# Shaping a nanobody against a bacterial DNA methyltransferase

Our target is a bacterial methylated-DNA--[protein]-cysteine S-methyltransferase.

Target sequence: MKNLSFYEKVFSMVKKIPKGKVTSYGRVASLLGHPRAARAVGYALSSLKKENETQIPWQRVINSKGKISFKGDTFRANLQRKLLEKEGIVFNHDGQIDFKRFGWP

Starting nanobody, numbered sequentially along the chain: QVKLEESGGGLVQAGGSLRLSCAASGRTSSIYAMGWFRQTPGKERELVAAIFMASGSTHYADSVKGRFTISRDNAKSTVYLQMNSLKPEDTAVYYCAASVGKRGTDYWGPGTQVTVSS

Co-folded model of the target and the binder:
Amino acid sequence: MKNLSFYEKVFSMVKKIPKGKVTSYGRVASLLGHPRAARAVGYALSSLKKENETQIPWQRVINSKGKISFKGDTFRANLQRKLLEKEGIVFNHDGQIDFKRFGWP
Amino acid sequence: QVKLEESGGGLVQAGGSLRLSCAASGRTSSIYAMGWFRQTPGKERELVAAIFMASGSTHYADSVKGRFTISRDNAKSTVYLQMNSLKPEDTAVYYCAASVGKRGTDYWGPGTQVTVSS
Repeated sequence: MKNLSFYEKVFSMVKKIPKGKVTSYGRVASLLGHPRAARAVGYALSSLKKENETQIPWQRVINSKGKISFKGDTFRANLQRKLLEKEGIVFNHDGQIDFKRFGWP
Repeated sequence: QVKLEESGGGLVQAGGSLRLSCAASGRTSSIYAMGWFRQTPGKERELVAAIFMASGSTHYADSVKGRFTISRDNAKSTVYLQMNSLKPEDTAVYYCAASVGKRGTDYWGPGTQVTVSS
């Protein structure tokens, strides 16, 4: 088996997040052995190509404050919220997800 | 640069149907997803329907599920919203939106009015 690139390792790890659970960019980076690479995890997920969009549950990765964090109030942010709500995720008034209830691992 | 143009809005009686179209021009090959939002005065825009351009996977607001259908024609870089069984509460300005790939900026159309009379 060939060694996976960092991006491929991110995608493989994110596929392990169960439906109805979320994790943070930093937690993904730590699980991959690169605890300071949270920004790079974000870049990897932002780079998903059309052919990967349904196989990689990118919506399940949020910021460490439990919020969907993307530039501004955008189409992408609205889509991510809707995808998570369909999975049973609940957002509080401030748009935060409770990691005690929905966090993974 | 992506430019979006909506068409197909108008006045319709409750129970009727409308079909909205949104044509994208410019760097359309970079569009990851397209969708429809709607807005009534004094309220925030609501995501109505979205479609992923490669897979064709669709998502709908609960309020329109079973009545509205989003579809795409990738050759024309166009998405459609078929709106059936229209209700007065569907009255809104409908905006087409597109999200482009990595670190892309969302693009928005100017909006088209849909008015459903009782």

Every structure and binding effect here is computed, and none is measured.

## Around the target's F75

We begin with A33->V, in the binder's CDR1. If this change is made, the binder is predicted to bind the target about equally well. Valine rests against the target's F75 just as alanine does, and the binder's L47 picks up the target's L79 without evident benefit. The starting design remains the running best.

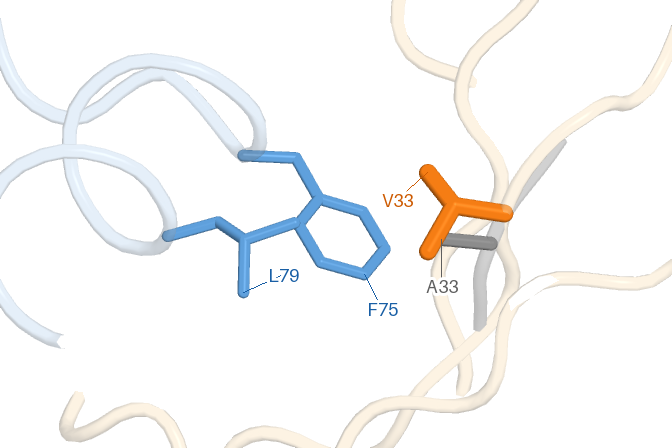
A33->V beside the target's F75 and L79, with the old side chain in gray, the new one in orange and target residues in blue. Here and below, any dashes link polar atoms that lie close in one sampled model; the text follows the consensus of the predictions, so the two can differ.

Swap in S99->M, in CDR3, and the nanobody ends up a stronger binder in the prediction. Serine lies against the target's F75, while methionine also reaches R76, although the binder's A33 slips away from F75. A longer, greasier side chain probably covers this helix better. We carry M99 forward.

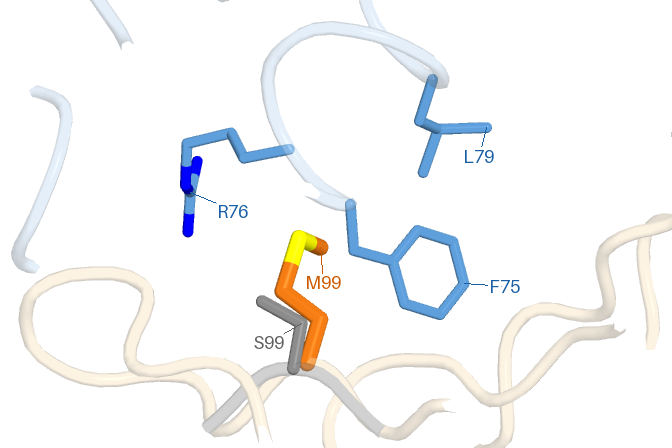
S99->M with the target's F75, R76 and L79.

It seems that the G35->M variant, changed in CDR1, binds far less strongly than the running best in the model. Glycine only grazes the target's F75, and with methionine no reliable complex emerges. Perhaps having no side chain here leaves room for that ring. We keep glycine.

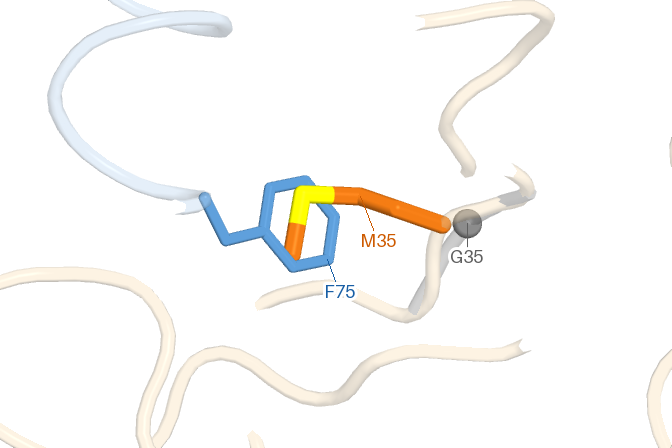
G35->M laid onto the earlier design's pose, beside the target's F75.

If G35->F + M99->W is made, putting aromatic rings in CDR1 and CDR3, the binder is expected to bind far worse. M99 normally lies against the target's F75 and R76, but this variant cannot be placed with any certainty. Crowding at position 35 would fit what we just saw, though this pair alone cannot assign the blame.

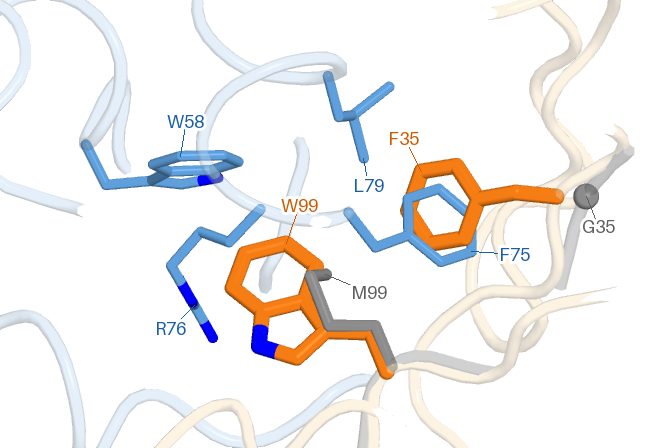
G35->F + M99->W laid onto the earlier design's pose, with the target's W58, F75, R76 and L79.

Swap in M99->W + G104->E, both in CDR3, and the binder ends up with predicted binding much like the running best. Tryptophan keeps the target's F75 and R76 and adds W58 and L79. G104 skims the target's R76, while glutamate finds no lasting partner. The wider contact brings no net gain, so we keep neither change. Still, tryptophan can evidently fit at 99, which points toward F35 as the previous variant's problem.

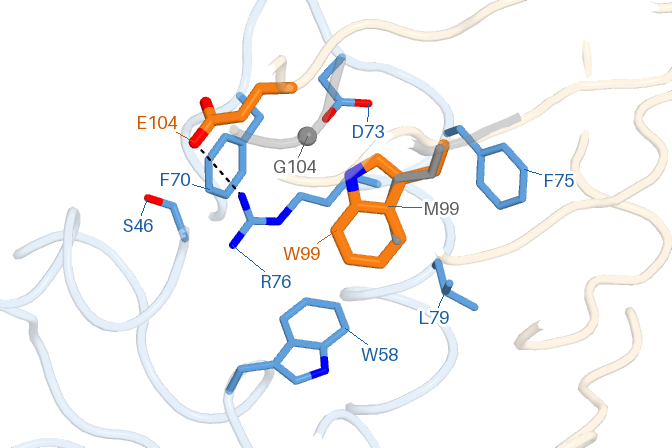
M99->W + G104->E among target residues including W58, F75, R76 and L79.

## The target's S46, E53 and the helix from F75 to K86

It seems that the G35->D + R103->L variant binds far less strongly than the running best, as computed. Beforehand, the binder's G35 brushes the target's F75, and R103 in CDR3 brushes the target's S46. Afterward, we have no dependable structure to inspect. Burying a charge beside an aromatic ring could be costly, but the two changes are not separated.

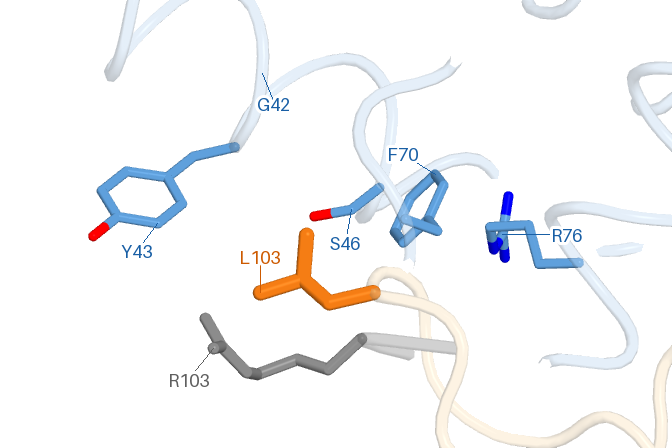
R103->L laid onto the earlier design's pose, near the target's Y43, S46, F70 and R76.

If G35->L + S55->D is made, the binder is predicted to bind far worse. In the running best, S55 in CDR2 hydrogen bonds to the target's E53; the variant finds no convincing way to dock. Aspartate might repel that glutamate, and leucine might crowd the target's F75. Either could be enough.

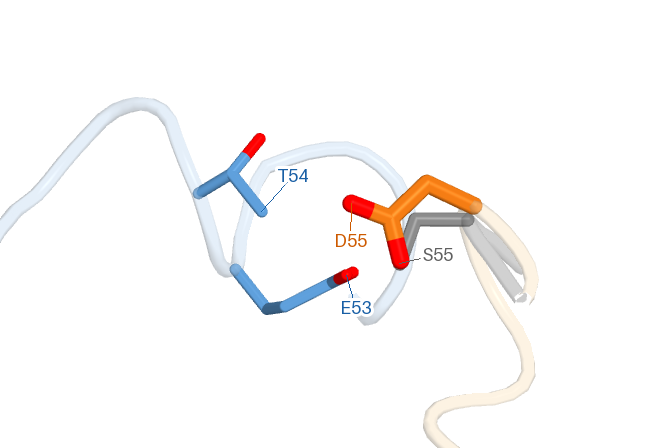
S55->D laid onto the earlier design's pose, with the target's E53 and T54.

Swap in H59->R, in CDR2, and the modelled nanobody ends up a weaker binder. Histidine touches the target's L83 and hydrogen bonds to its K86. Arginine keeps the L83 contact but loses the bond and brings a positive charge close to that lysine. This likely outweighs a new contact between the binder's R103 and the target's Y43. Histidine stays.

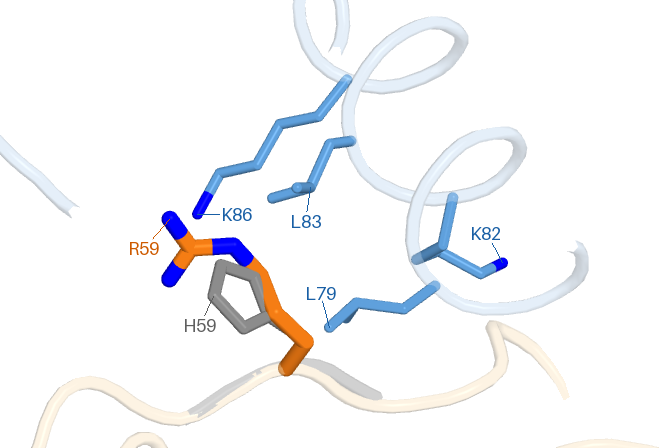
H59->R with the target's L79, K82, L83 and K86.

It seems that the A33->D + D106->Q variant binds far less strongly than the running best in the prediction. D106, in CDR3, sits against the target's T74 and F75 and hydrogen bonds to the F75 backbone, while A33 lightly touches the target's F75 and L79. The variant gives no trustworthy complex. We can suspect both the new charge beside hydrophobic residues and the loss of a good carboxylate acceptor.

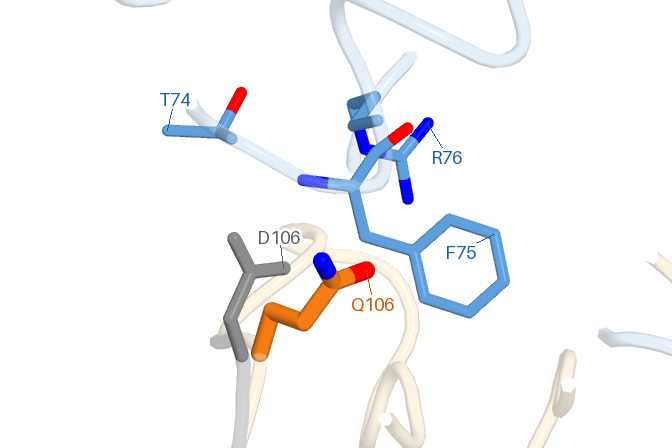
D106->Q laid onto the earlier design's pose, with the target's T74, F75 and R76.

## Around the target's W58, T54 and R76

If K102->L is made in CDR3, the binder is expected to bind far better. Lysine hardly reaches the target's S46. Leucine settles against the target's L48 and W58, and its backbone hydrogen bonds to the target's R76. The likely lesson is that a charged residue doing little has given way to one that matches a nearby hydrophobic patch. This becomes the running best.

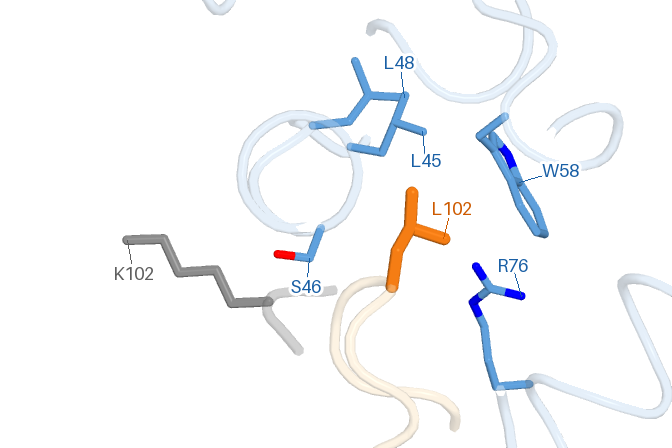
K102->L, with the old binder laid onto the new pose, among the target's L45, S46, L48, W58 and R76.

Swap in S57->D, in CDR2, and the binder ends up binding much like the running best, by computation. Aspartate makes fuller contact with the target's T54, which serine only skims, but that apparently counts for little. We stay with serine.

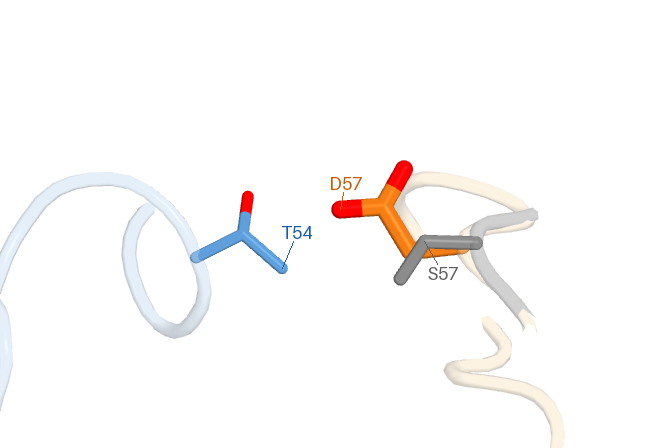
S57->D beside the target's T54.

It seems that the R103->G + D106->E variant binds more strongly than the running best in the model. Glutamate preserves the contacts with the target's T74 and F75, and now hydrogen bonds to the backbone of R76 as well as F75. Glycine largely lets go of the target's S46, and the binder's Y32 loses a bond to the target's L48 backbone. The longer acid may reach better, or glycine may relax CDR3. We cannot divide the credit, and both go forward.

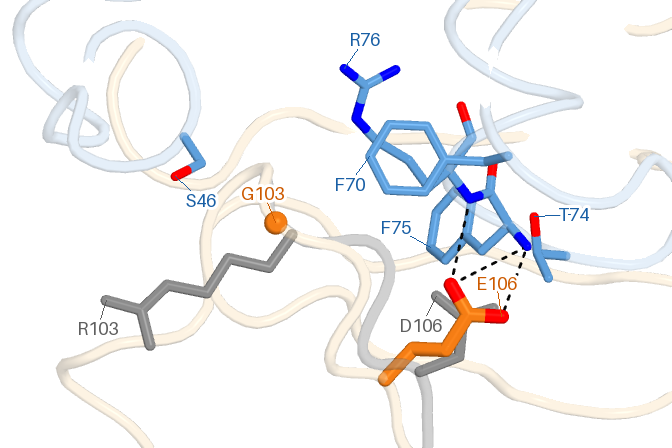
R103->G + D106->E with the target's S46, F70, T74, F75 and R76.

## The target's F75 and the stretch from K50 to T54

If G35->R + A97->M is made, the binder is predicted to bind far worse. Both original residues are small and face the target's F75, with A97 in CDR3 resting directly on it. Enlarging them leaves no credible bound structure, plausibly because the ring no longer fits.

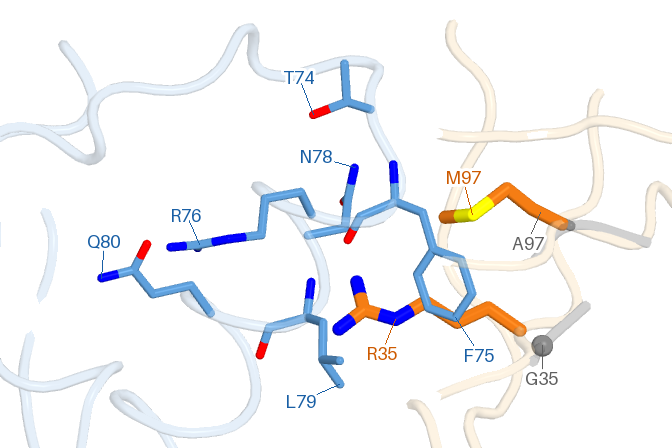
G35->R + A97->M laid onto the earlier design's pose, near the target's T74, F75, N78 and L79.

Swap in S55->N + A98->G, in CDR2 and CDR3, and the nanobody ends up a weaker binder in the prediction. The hydrogen bond from position 55 moves from the target's E53 to T54, while position 98 stays at the fringe of the target's F75. The binder's Y32 even gains bonds to the target's backbone at L48 and K50, so the contacts do not readily explain the loss. We take neither change.

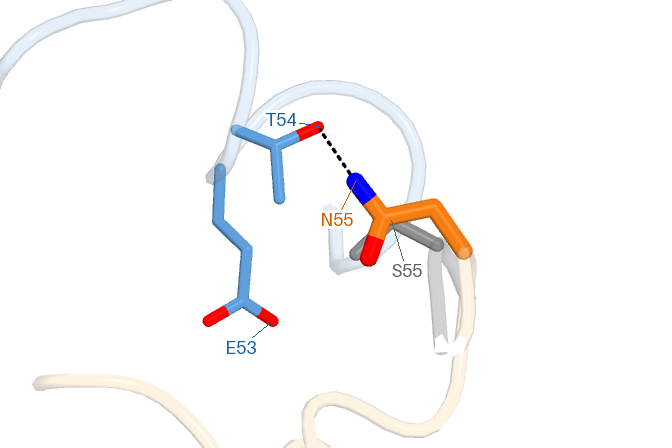
S55->N with the target's E53 and T54.

It seems that the A33->P + F52->Y variant binds far less strongly than the running best, as modelled. Proline sits closer against the target's F75 than alanine does. In CDR2, tyrosine keeps the target's E53 and L79 but trades W58 and L83 for T54. The binder's A54 and M99 also lose the target's K50 and L79, respectively, though its S55 gains a backbone bond to E53. Proline may strain CDR1, or the added hydroxyl may disturb hydrophobic packing. We drop both.

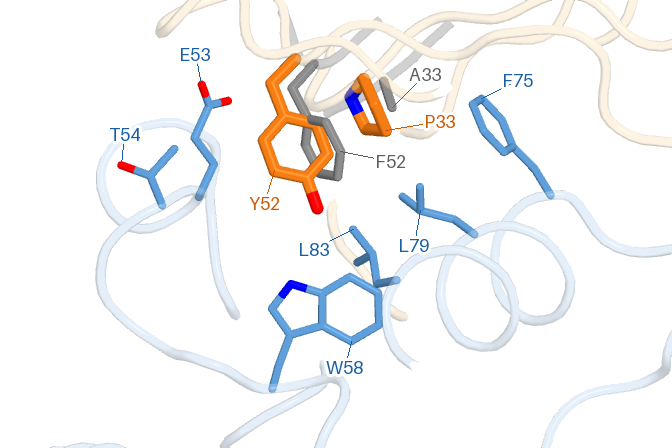
A33->P + F52->Y with the target's E53, T54, W58, F75, L79 and L83.

If Y32->H + A33->V is made in CDR1, the binder is expected to bind better. Tyrosine lies along the target's K49, K50 and E53 and hydrogen bonds to W58; histidine keeps K50 and E53 and bonds to E53 instead. Valine firms up alanine's faint contacts with the target's F75 and L79. Nearby contacts shift too: the binder's I31 gains a backbone bond to the target's K50, while its S55 loses the bond to E53. Valine alone makes little difference in the starting design, but its surroundings have since changed, so we credit the pair and keep both.

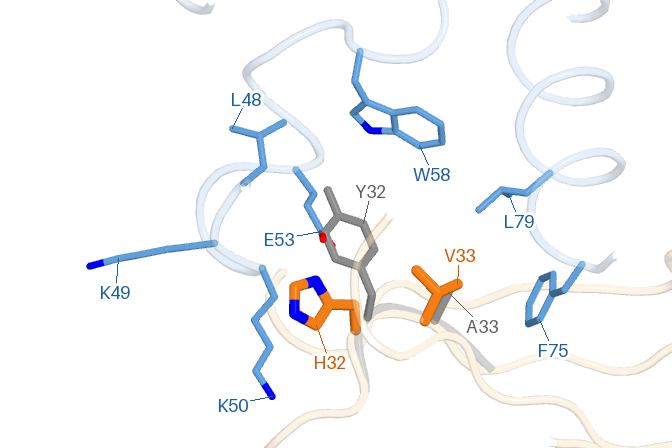
Y32->H + A33->V among target residues including K50, E53, W58, F75 and L79.

## The whole interface

That gives us the best design overall, carrying Y32->H + A33->V + S99->M + K102->L + R103->G + D106->E. It is predicted to bind far better than the start, with a confidently modelled interface.

Final sequence: QVKLEESGGGLVQAGGSLRLSCAASGRTSSIHVMGWFRQTPGKERELVAAIFMASGSTHYADSVKGRFTISRDNAKSTVYLQMNSLKPEDTAVYYCAAMVGLGGTEYWGPGTQVTVSS

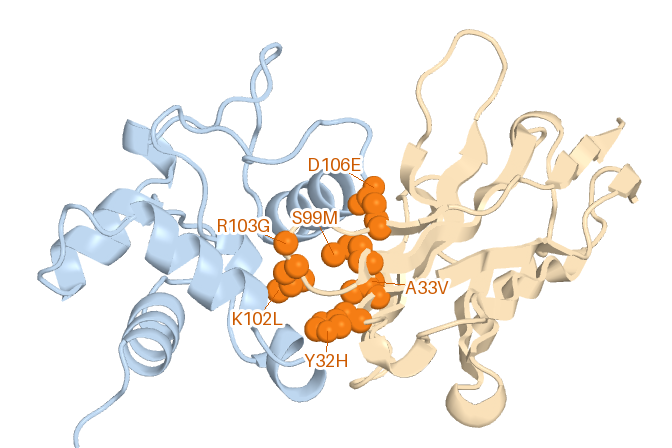
The whole final complex, with the target in pale blue, the binder in pale orange and side chains that differ from the start as orange spheres.

So what does this target want? The predictions favor a hydrophobic cradle for its F75, built from the binder's V33, F37, A50, A97, M99 and W108, with glycine at 35. They favor leucine at 102 against the target's L48 and W58, the clearest gain from a single change, and they retain phenylalanine at 52 against its W58 and L79.

Around that core, they favor matched polar partners: an acid at 106 for the target's backbone at F75 and R76, histidine at 59 for its K86, and histidine at 32 for its E53. Remember that E106 is supported only together with G103, and H32 only together with V33.

What they disfavor is a larger residue at 35, where every replacement tried belongs to a far poorer variant, although only methionine is tested alone. They also argue against a positive charge at 59 and, less certainly because the changes come in pairs, against aspartate or proline at 33 and replacing serine at 55.